Mutations in a minibinder against a Corynebacterium NAD-dependent epimerase

A surface that mixes hydrophobic side chains, charged groups and exposed backbone poses a chemical problem: a binder must cover the nonpolar parts without leaving buried polar groups short of partners. The site on this NAD-dependent epimerase from Corynebacterium presents all three, spread over a helix, a strand and neighboring loops. All structures and outcomes described here are computed predictions, untested by experiment.

Target sequence: MRIREVFSSESDSVVAPLEIDYMENMGQYPAAKSACETIYRSTNRSVMVVRPGLIAGYGDETGRSGYYPWRFAHPTGENVIVPDLAFPVAMIDVKDLADWIVESAEVGTFGTFNATGFATSLSDVFKISRELTASEATERPCSDELLLANDVTPWMGPKSLPLWVPGEQFRNIALLDCAAAYEAGLRIRPLKETLADALRFEEEHQGERLTGLSDEEEVVLRQRLEDGI

Starting binder, 87 residues: VLVLRLRLDDDDDDDDDEDREERIRRRKEEVERFLRKVEIEADELQRRLPNFGGFVFFEIVIFFNDDEAELEVEFRPEPLAPLRAER

This is the structural model for those sequences.
């Protein structure tokens, strides 16, 4: 079954439910929301709704949480090209989230919760990545403008830099107000543990990475930055 | 929205604490396996919506004591920041 997209907010019966298992475009968005709300109502059960932030740690096949630790372990030169050091970051370890969901089922926690880890910055991610790997590579911050000019895409996909999105409107994309979840028992392990698990997955998983700069892409980009400054 | 349905074995509670701990461990592994798919499915949906002006994040709906589940996907249009960032 393909995943259907549903809005979390107020119920609306204005639009007929979407009859397929996934959205193909934004025009289908209201119908997809209606289809999922119909399913909620048909079950007539108490539910827990979780709005997770970036889910990270061991098993993250996107590579978004593991790219930087892995790249600092495997540098292509004296430095690792990184984006805005101050960019806000938050992520939640998959095991922390799973533990909390199961514990919530045991005690009957219901309601709607934002759920992610503590806010920090990319500089912290890079510092931890260097510590985990004992990397001698330094950080080479590159401005949003230069990254975009060199066709580096944000967040996901080939020739990308994960955890980063240029543009003021997206700056806080990973951040959530999780006070309710923390009060309801969500516990967040230290970021270092999550990044260590993500690194372990990257080292064990020999497949092609879906996110980040390839070795060649980083080497070429480094050369272009040295020539164009 | 992604839908997660947890099956609780709600026939008699086991008197053996070791059996209860094992069931809880299995449920945590099951939920973890489900959660590992979330980011990949979000990226896959994002690729199918090339003119979407934002990024896909899912809500997960969890039904307790349910015997069947369907996966549901939430799509969040631009701008996501005011609803997700600080409020």
């Amino acid at each position: 079954m393909r995943i259907r997209e549903v809005f979390s907010s107020e119920s609306d019966s204005v639009v007929a439910p979407l009859e397929i298992d996934y959205m193909e475009n934004m025009g289908q968005y209201p119908a997809a929301k209606s289809a999922c709300e119909t399913i909620y109502r048909s079950t007539n059960r108490s539910v827990m709704v979780v709005r997770p932030g970036l889910i990270a740690g061991y098993g993250d096949e996107t590579g978004r949480s593991g790219y930087y630790p892995w790249r600092f372990a495997h540098p292509t030169g004296e430095n690792v090209i990184v984006p805005d050091l101050a960019f806000p970051v938050a992520m939640i370890d998959v095991k922390d989230l799973a533990d909390w969901i199961v514990e919530s089922a045991e005690v009957g926690t219901f309601g709607t919760f934002n759920a992610t880890g503590f806010a920090t910055s990319l500089s912290d991610v890079f510092k931890i990545s260097r510590e985990l790997t004992a990397s001698e590579a330094t950080e080479r911050p590159c401005s949003d403008e230069l990254l975009l000019a060199n066709d580096v895409t944000p967040w996901m996909g080939p020739k990308s830099l994960p955890l980063w999105v240029p543009g003021e409107q997206f700056r806080n994309i990973a951040l959530l107000d999780c006070a309710a979840a923390y009060e309801a028992g969500l516990r967040i392990r230290p970021l270092k543990e999550t990044l260590a698990d993500a690194l372990r997955f990257e080292e064990e998983h020999q497949g092609e990475r879906l996110t980040g700069l390839s070795d060649e892409e980083e080497v070429v980009l480094r050369q272009r930055l040295e020539d164009g400054i | 929205v992604l839908v997660l349905r947890l099956r609780l074995d709600d026939d008699d509670d086991d008197d053996d604490d070791e059996d209860r701990e094992e069931r809880i461990r299995r449920r945590k592994e099951e939920v973890e396996r489900f959660l590992r798919k979330v980011e990949i499915e979000a990226d896959e949906l994002q690729r199918r919506l090339p003119n979407f002006g934002g990024f896909v994040f899912f809500e997960i709906v969890i039904f307790f004591n349910d015997d069947e589940a369907e996966l549901e996907v939430e799509f969040r249009p631009e701008p996501l920041a005011p609803l997700r960032a600080e409020r």

The binder initially lays its helix against the target helix spanning V94 to E106, and pairs its second strand with target M48 and V50. Each design is made from and compared with the reference, the best binder so far. Mutations are carried forward only where stated.

When introduced into the starting binder, F63->I has little predicted effect on binding. In the second strand, the phenylalanine lies against target Y40, T43 and V47, whereas isoleucine meets target R45. The binder shifts, and its R27 loses a salt bridge to target E106. The aromatic ring appears dispensable.

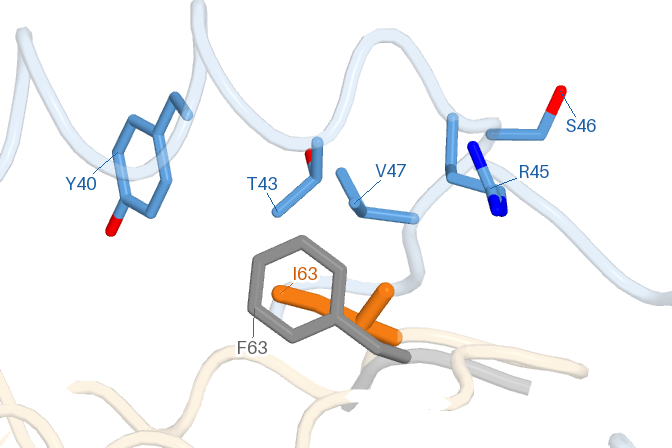
Binder F63->I beside target Y40, T43, R45, S46 and V47, with the old side chain gray, the new one orange and target residues blue. In every panel, a dashed line is a polar contact in that particular model; the text follows the consensus of the predictions, so the two can differ.

The interaction made by the L71->V, F75->Y, P77->M variant is predicted to keep about the strength of the reference. Of these third-strand positions, 71 stays off the target, 75 gives up target M23, M26 and Y29, and 77 goes from grazing the surface to resting on target Y22 and M26. Binder R36 also gains hydrogen bonds to the target backbone, so gains may offset losses.

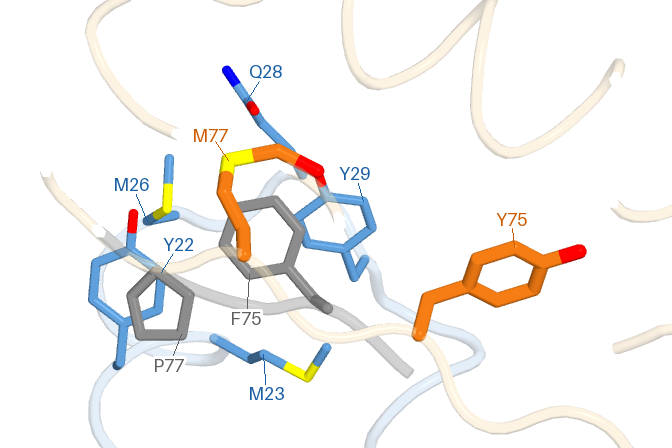
Binder P77->M and F75->Y near target Y22, M23, M26 and Y29, with the old binder superposed on the new pose.

For the F55->M, I62->T, N65->Y variant, modelled binding persists essentially unchanged. Along the second strand, methionine keeps target W155 and I173 but loses V165 and F170. Threonine retains the backbone hydrogen bond to target M48 without isoleucine's packing against M48 and I101. Tyrosine makes fuller contact with target R45, perhaps compensating in part.

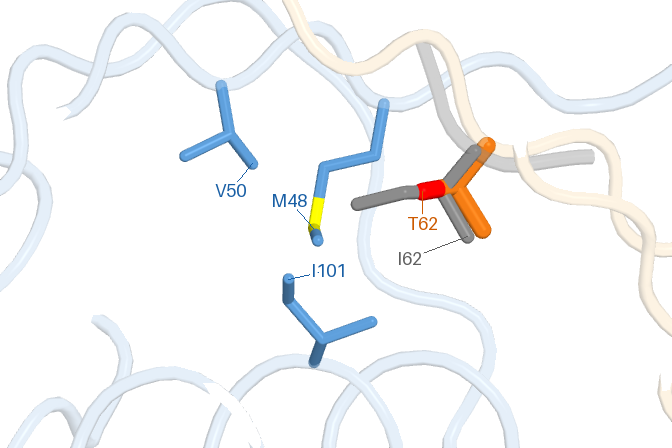
Binder I62->T with target M48, V50 and I101.

The L71->A mutant is classified as neutral in predicted affinity. Neither side chain at this third-strand position holds a contact with the target, which probably explains why shortening it matters little.

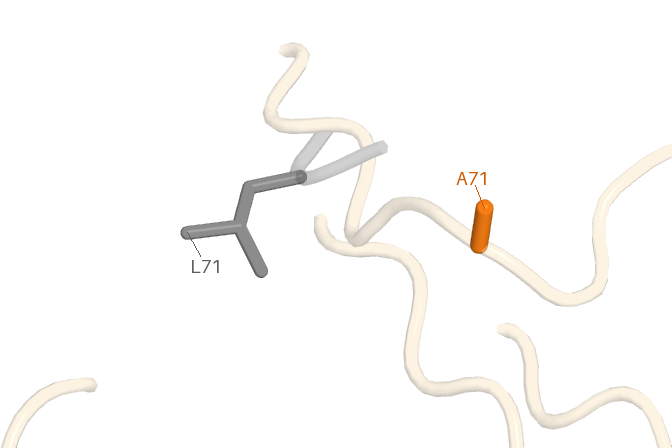
Binder L71->A, with the old binder superposed on the new pose and no target residue near enough to draw.

If L4->F, L35->P and E86->V are engineered into the binder, the target is expected to find it a far looser partner. The variant cannot be placed reliably, so its contacts are unknown. In the reference, binder L35 projects from the helix onto target V94, L97, A98 and I101, while binder L4 and E86 make little or no contact. Proline would remove much of that packing and disrupt helical hydrogen bonding, making it the likeliest cause, although it is not tested alone.

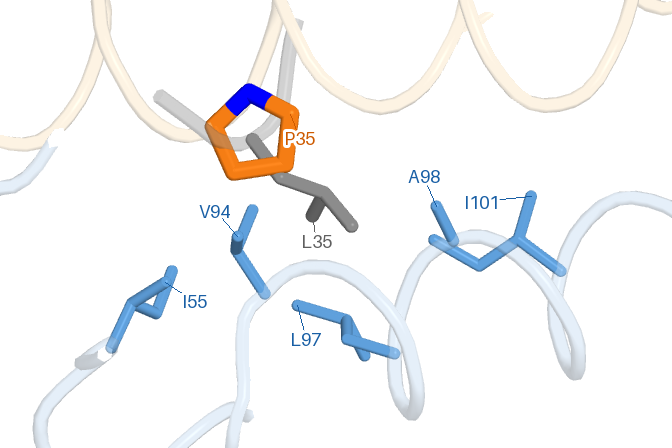
Binder L35->P with target I55, V94, L97, A98 and I101.

Introducing F64->I leaves computed binding about the same. This second-strand phenylalanine covers target M48, S104, A105, T109 and F110, of which isoleucine keeps only A105, while binder L8 comes to rest on target E106. The ring's broad footprint apparently offers little net advantage.

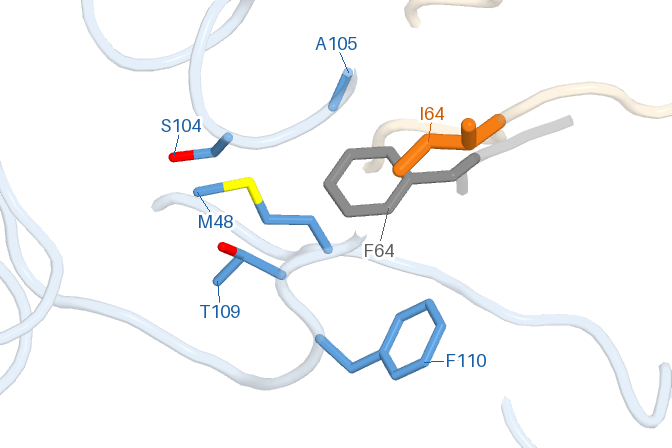
Binder F64->I with target M48, S104, A105, T109 and F110.

The modelled interaction of the R5->I variant roughly matches the reference in strength. Neither residue engages the target from this first-strand position. As the pose adjusts, binder R36 reaches the backbone of target Y58 and binder L45 meets target F7, without evident benefit.

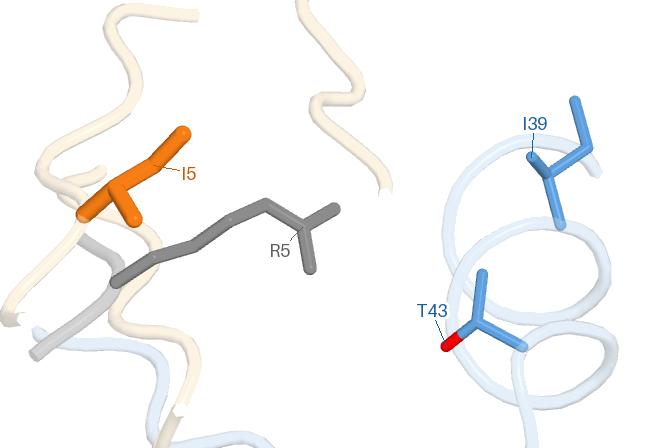
Binder R5->I with target I39 and T43.

For the E72->D variant, binding is predicted to stay much as it is. The shorter acid in the third strand no longer reaches target C36. Binder R27 loses its salt bridge, while binder L6 and L8 gain contacts with target V102 and E106, respectively, in what may be an even exchange.

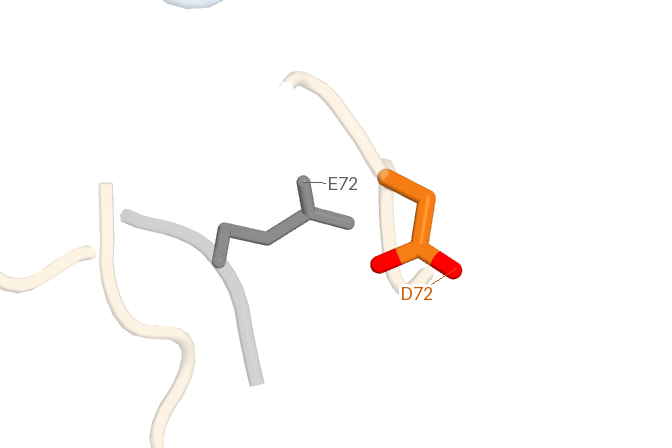
Binder E72->D, with the old binder overlaid on the new pose and no target residue in drawing range.

The R87->Q mutant is predicted to be affinity-enhancing and becomes the reference. The binder's terminal residue has no stable target contact before or after, so local contacts do not explain the gain. In the shifted pose, binder R36 hydrogen-bonds to the backbone of target Y58, and binder D43 and F58 meet target T62 and P52, respectively. Some helix packing is lost, including that of binder L35 on target I101. Any effect of removing the charge is presumably indirect.

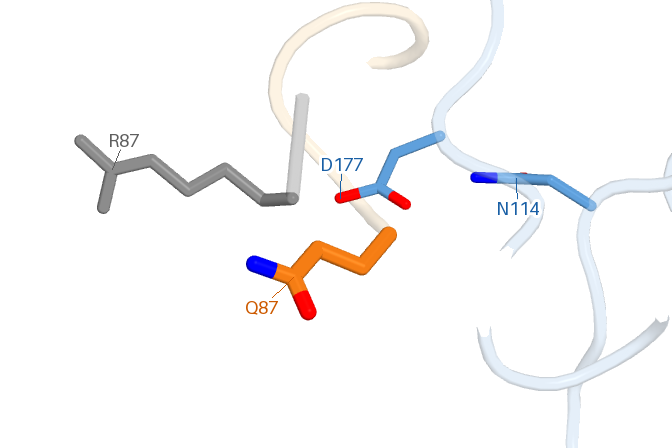
Binder R87->Q with target N114 and D177, the old binder superposed on the new pose.

With L83->Y added to this reference, the target is expected to find the binder an essentially unchanged partner. Both leucine and tyrosine in this loop lack a lasting target contact, so the ring seems to have nothing to act on.

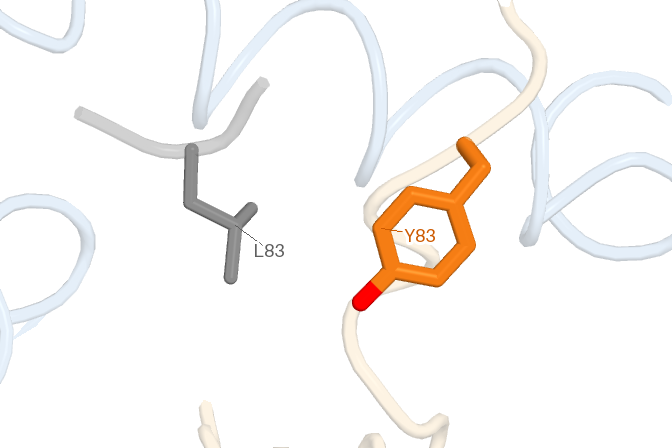
Binder L83->Y, with the old binder overlaid on the new pose and no target residue close enough to show.

When introduced together, V61->I, F64->T and E72->T improve predicted binding, and this design, still carrying R87->Q, becomes the reference. Binder position 61 lies against target V49 before and after, now with a larger hydrophobic group. At position 64, threonine keeps the backbone hydrogen bond to target S46 and the contact with A105, but sheds the ring's packing against target S46, G108 and T109. Binder position 72 is off the target in both poses. Threonine's preference for strands may help, but no single mutation can be credited.

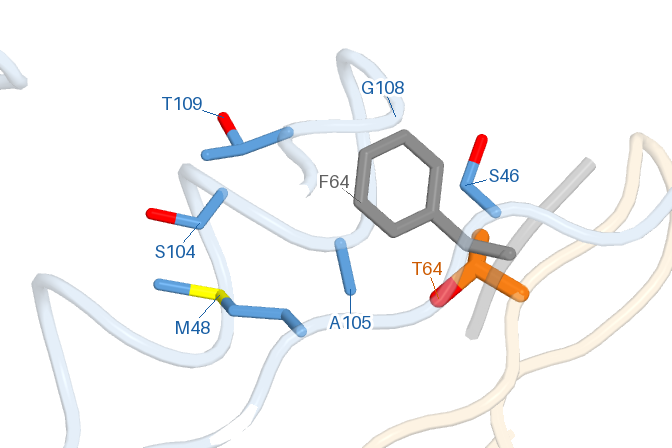
Binder F64->T with target S46, M48, S104, A105, G108 and T109.

The interaction made by the F58->M variant keeps approximately the computed strength of the new reference. In the second strand, methionine holds target P52 but releases I55. Added packing, including binder I60 against target P52, may make up the difference.

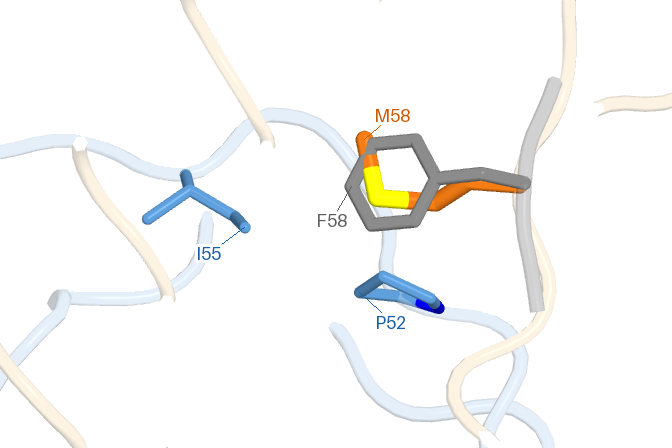
Binder F58->M with target P52 and I55.

For the E32->R variant, predicted binding hardly changes. The helix glutamate touches target V94 and forms a salt bridge with target K95. Arginine forfeits the bridge but lies along target V94, K95 and A98, suggesting that its long aliphatic stem can substitute for the ion pair.

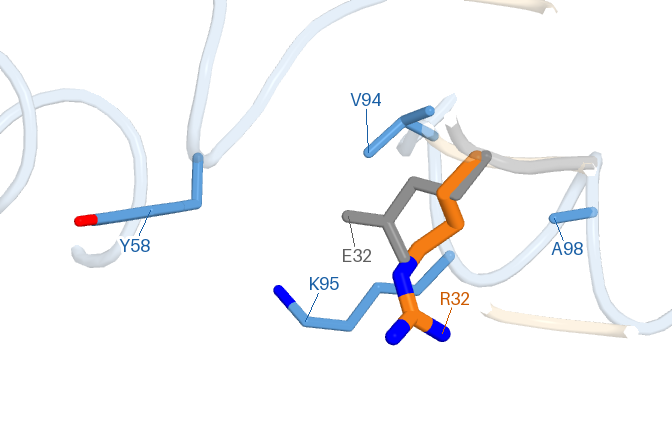
Binder E32->R with target Y58, V94, K95 and A98.

The V31->Y, F52->L, E78->F mutant is predicted to be strongly affinity-reducing. Tyrosine in the binder helix meets the same target residues as valine, A98, I101 and V102, but may be too bulky or polar between the helices. Leucine in the loop loses the phenylalanine's contacts with target P154 and W155. The new third-strand phenylalanine only brushes target F170, where glutamate made no contact. Crowding at 31 and lost aromatic packing at 52 are both plausible causes, and this design does not separate them.

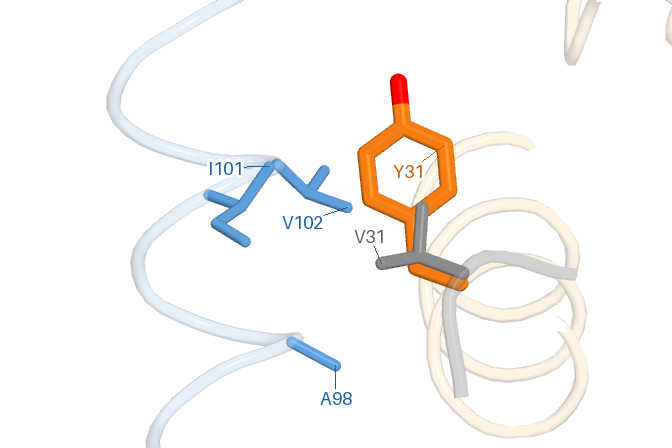
Binder V31->Y with target A98, I101 and V102.

If K28->A is built into the helix, the target is predicted to find the binder about as tight a partner as before. Lysine's salt bridges to target D99 and E103 disappear, leaving alanine against target A98 and D99, while binder I24 picks up target V102 and E103. Surface ion pairs compete with water, which may explain their small net value.

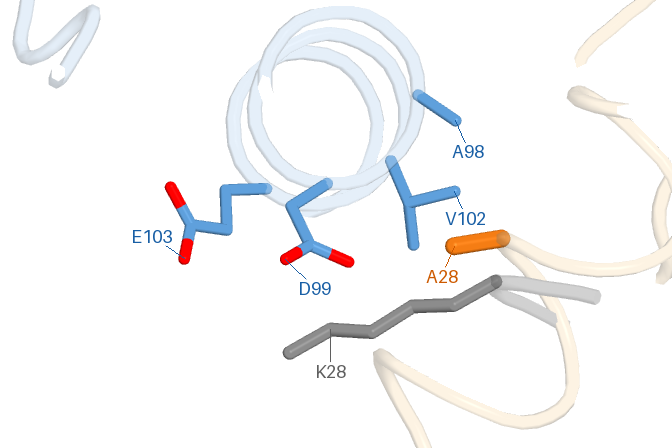
Binder K28->A with target A98, D99, V102 and E103.

Introducing E32->R, R36->N and E59->D has no appreciable effect on modelled binding. Position 32 again trades its salt bridge for packing. Binder R36 hydrogen-bonds along the target backbone from I55 to G59, whereas the shorter asparagine bonds only to Y58. Aspartate in the second strand preserves the salt bridge to target R51. Binder E39 leaves the like-charged target D60 and pairs with target R64, possibly offsetting the lost bonds.

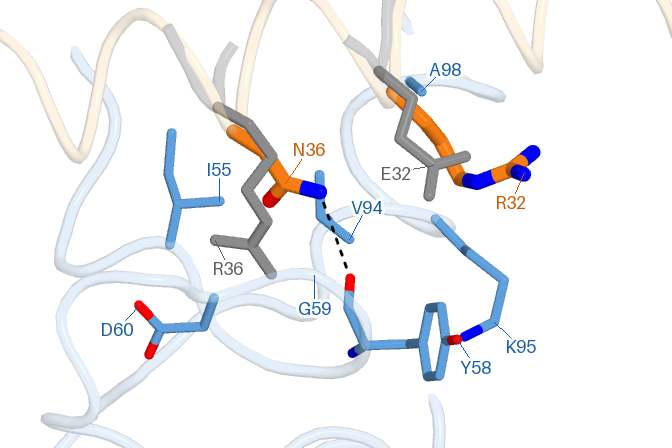
Binder R36->N and E32->R with target I55, Y58, G59, D60, V94, K95 and A98.

The best design overall carries V61->I, F64->T, E72->T and R87->Q, and is predicted to bind far better than the starting binder, with a confidently modelled interface.

Final sequence: VLVLRLRLDDDDDDDDDEDREERIRRRKEEVERFLRKVEIEADELQRRLPNFGGFVFFEIIIFTNDDEAELTVEFRPEPLAPLRAEQ

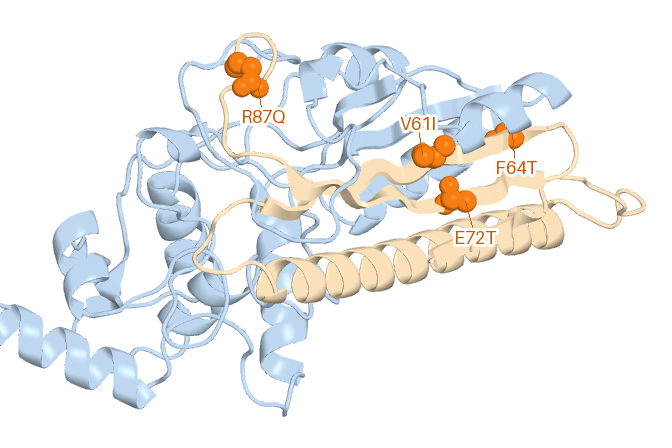
The whole final complex, with the target pale blue, the binder pale orange and side chains that differ from the start as orange spheres.

The predictions favor a binder with an unbroken helix that places aliphatic side chains, V31 and L35, on the target's hydrophobic patch of V94, L97, A98, I101 and V102. Beside it, they favor a strand of beta-branched residues: binder I60, I62 and T64 pair with the backbone of target V50, M48 and S46, and binder I61 covers target V49. Rings appear unnecessary at binder positions 58, 63 and 64. Near target W155, the favored design keeps aromatic F52 and F55, although methionine is tolerated at 55 in combination with other mutations.

Polar contacts look more negotiable. The favored binder offers a hydrogen-bond donor at 36 to the target loop around Y58 and an acid at 59 to target R51, while the salt bridges from binder 27, 28 and 32 can each be lost at little predicted cost. The changes to avoid, each implicated only as part of a combination, are chiefly proline at binder position 35, a bulky polar ring at 31 and loss of the aromatic side chain at 52.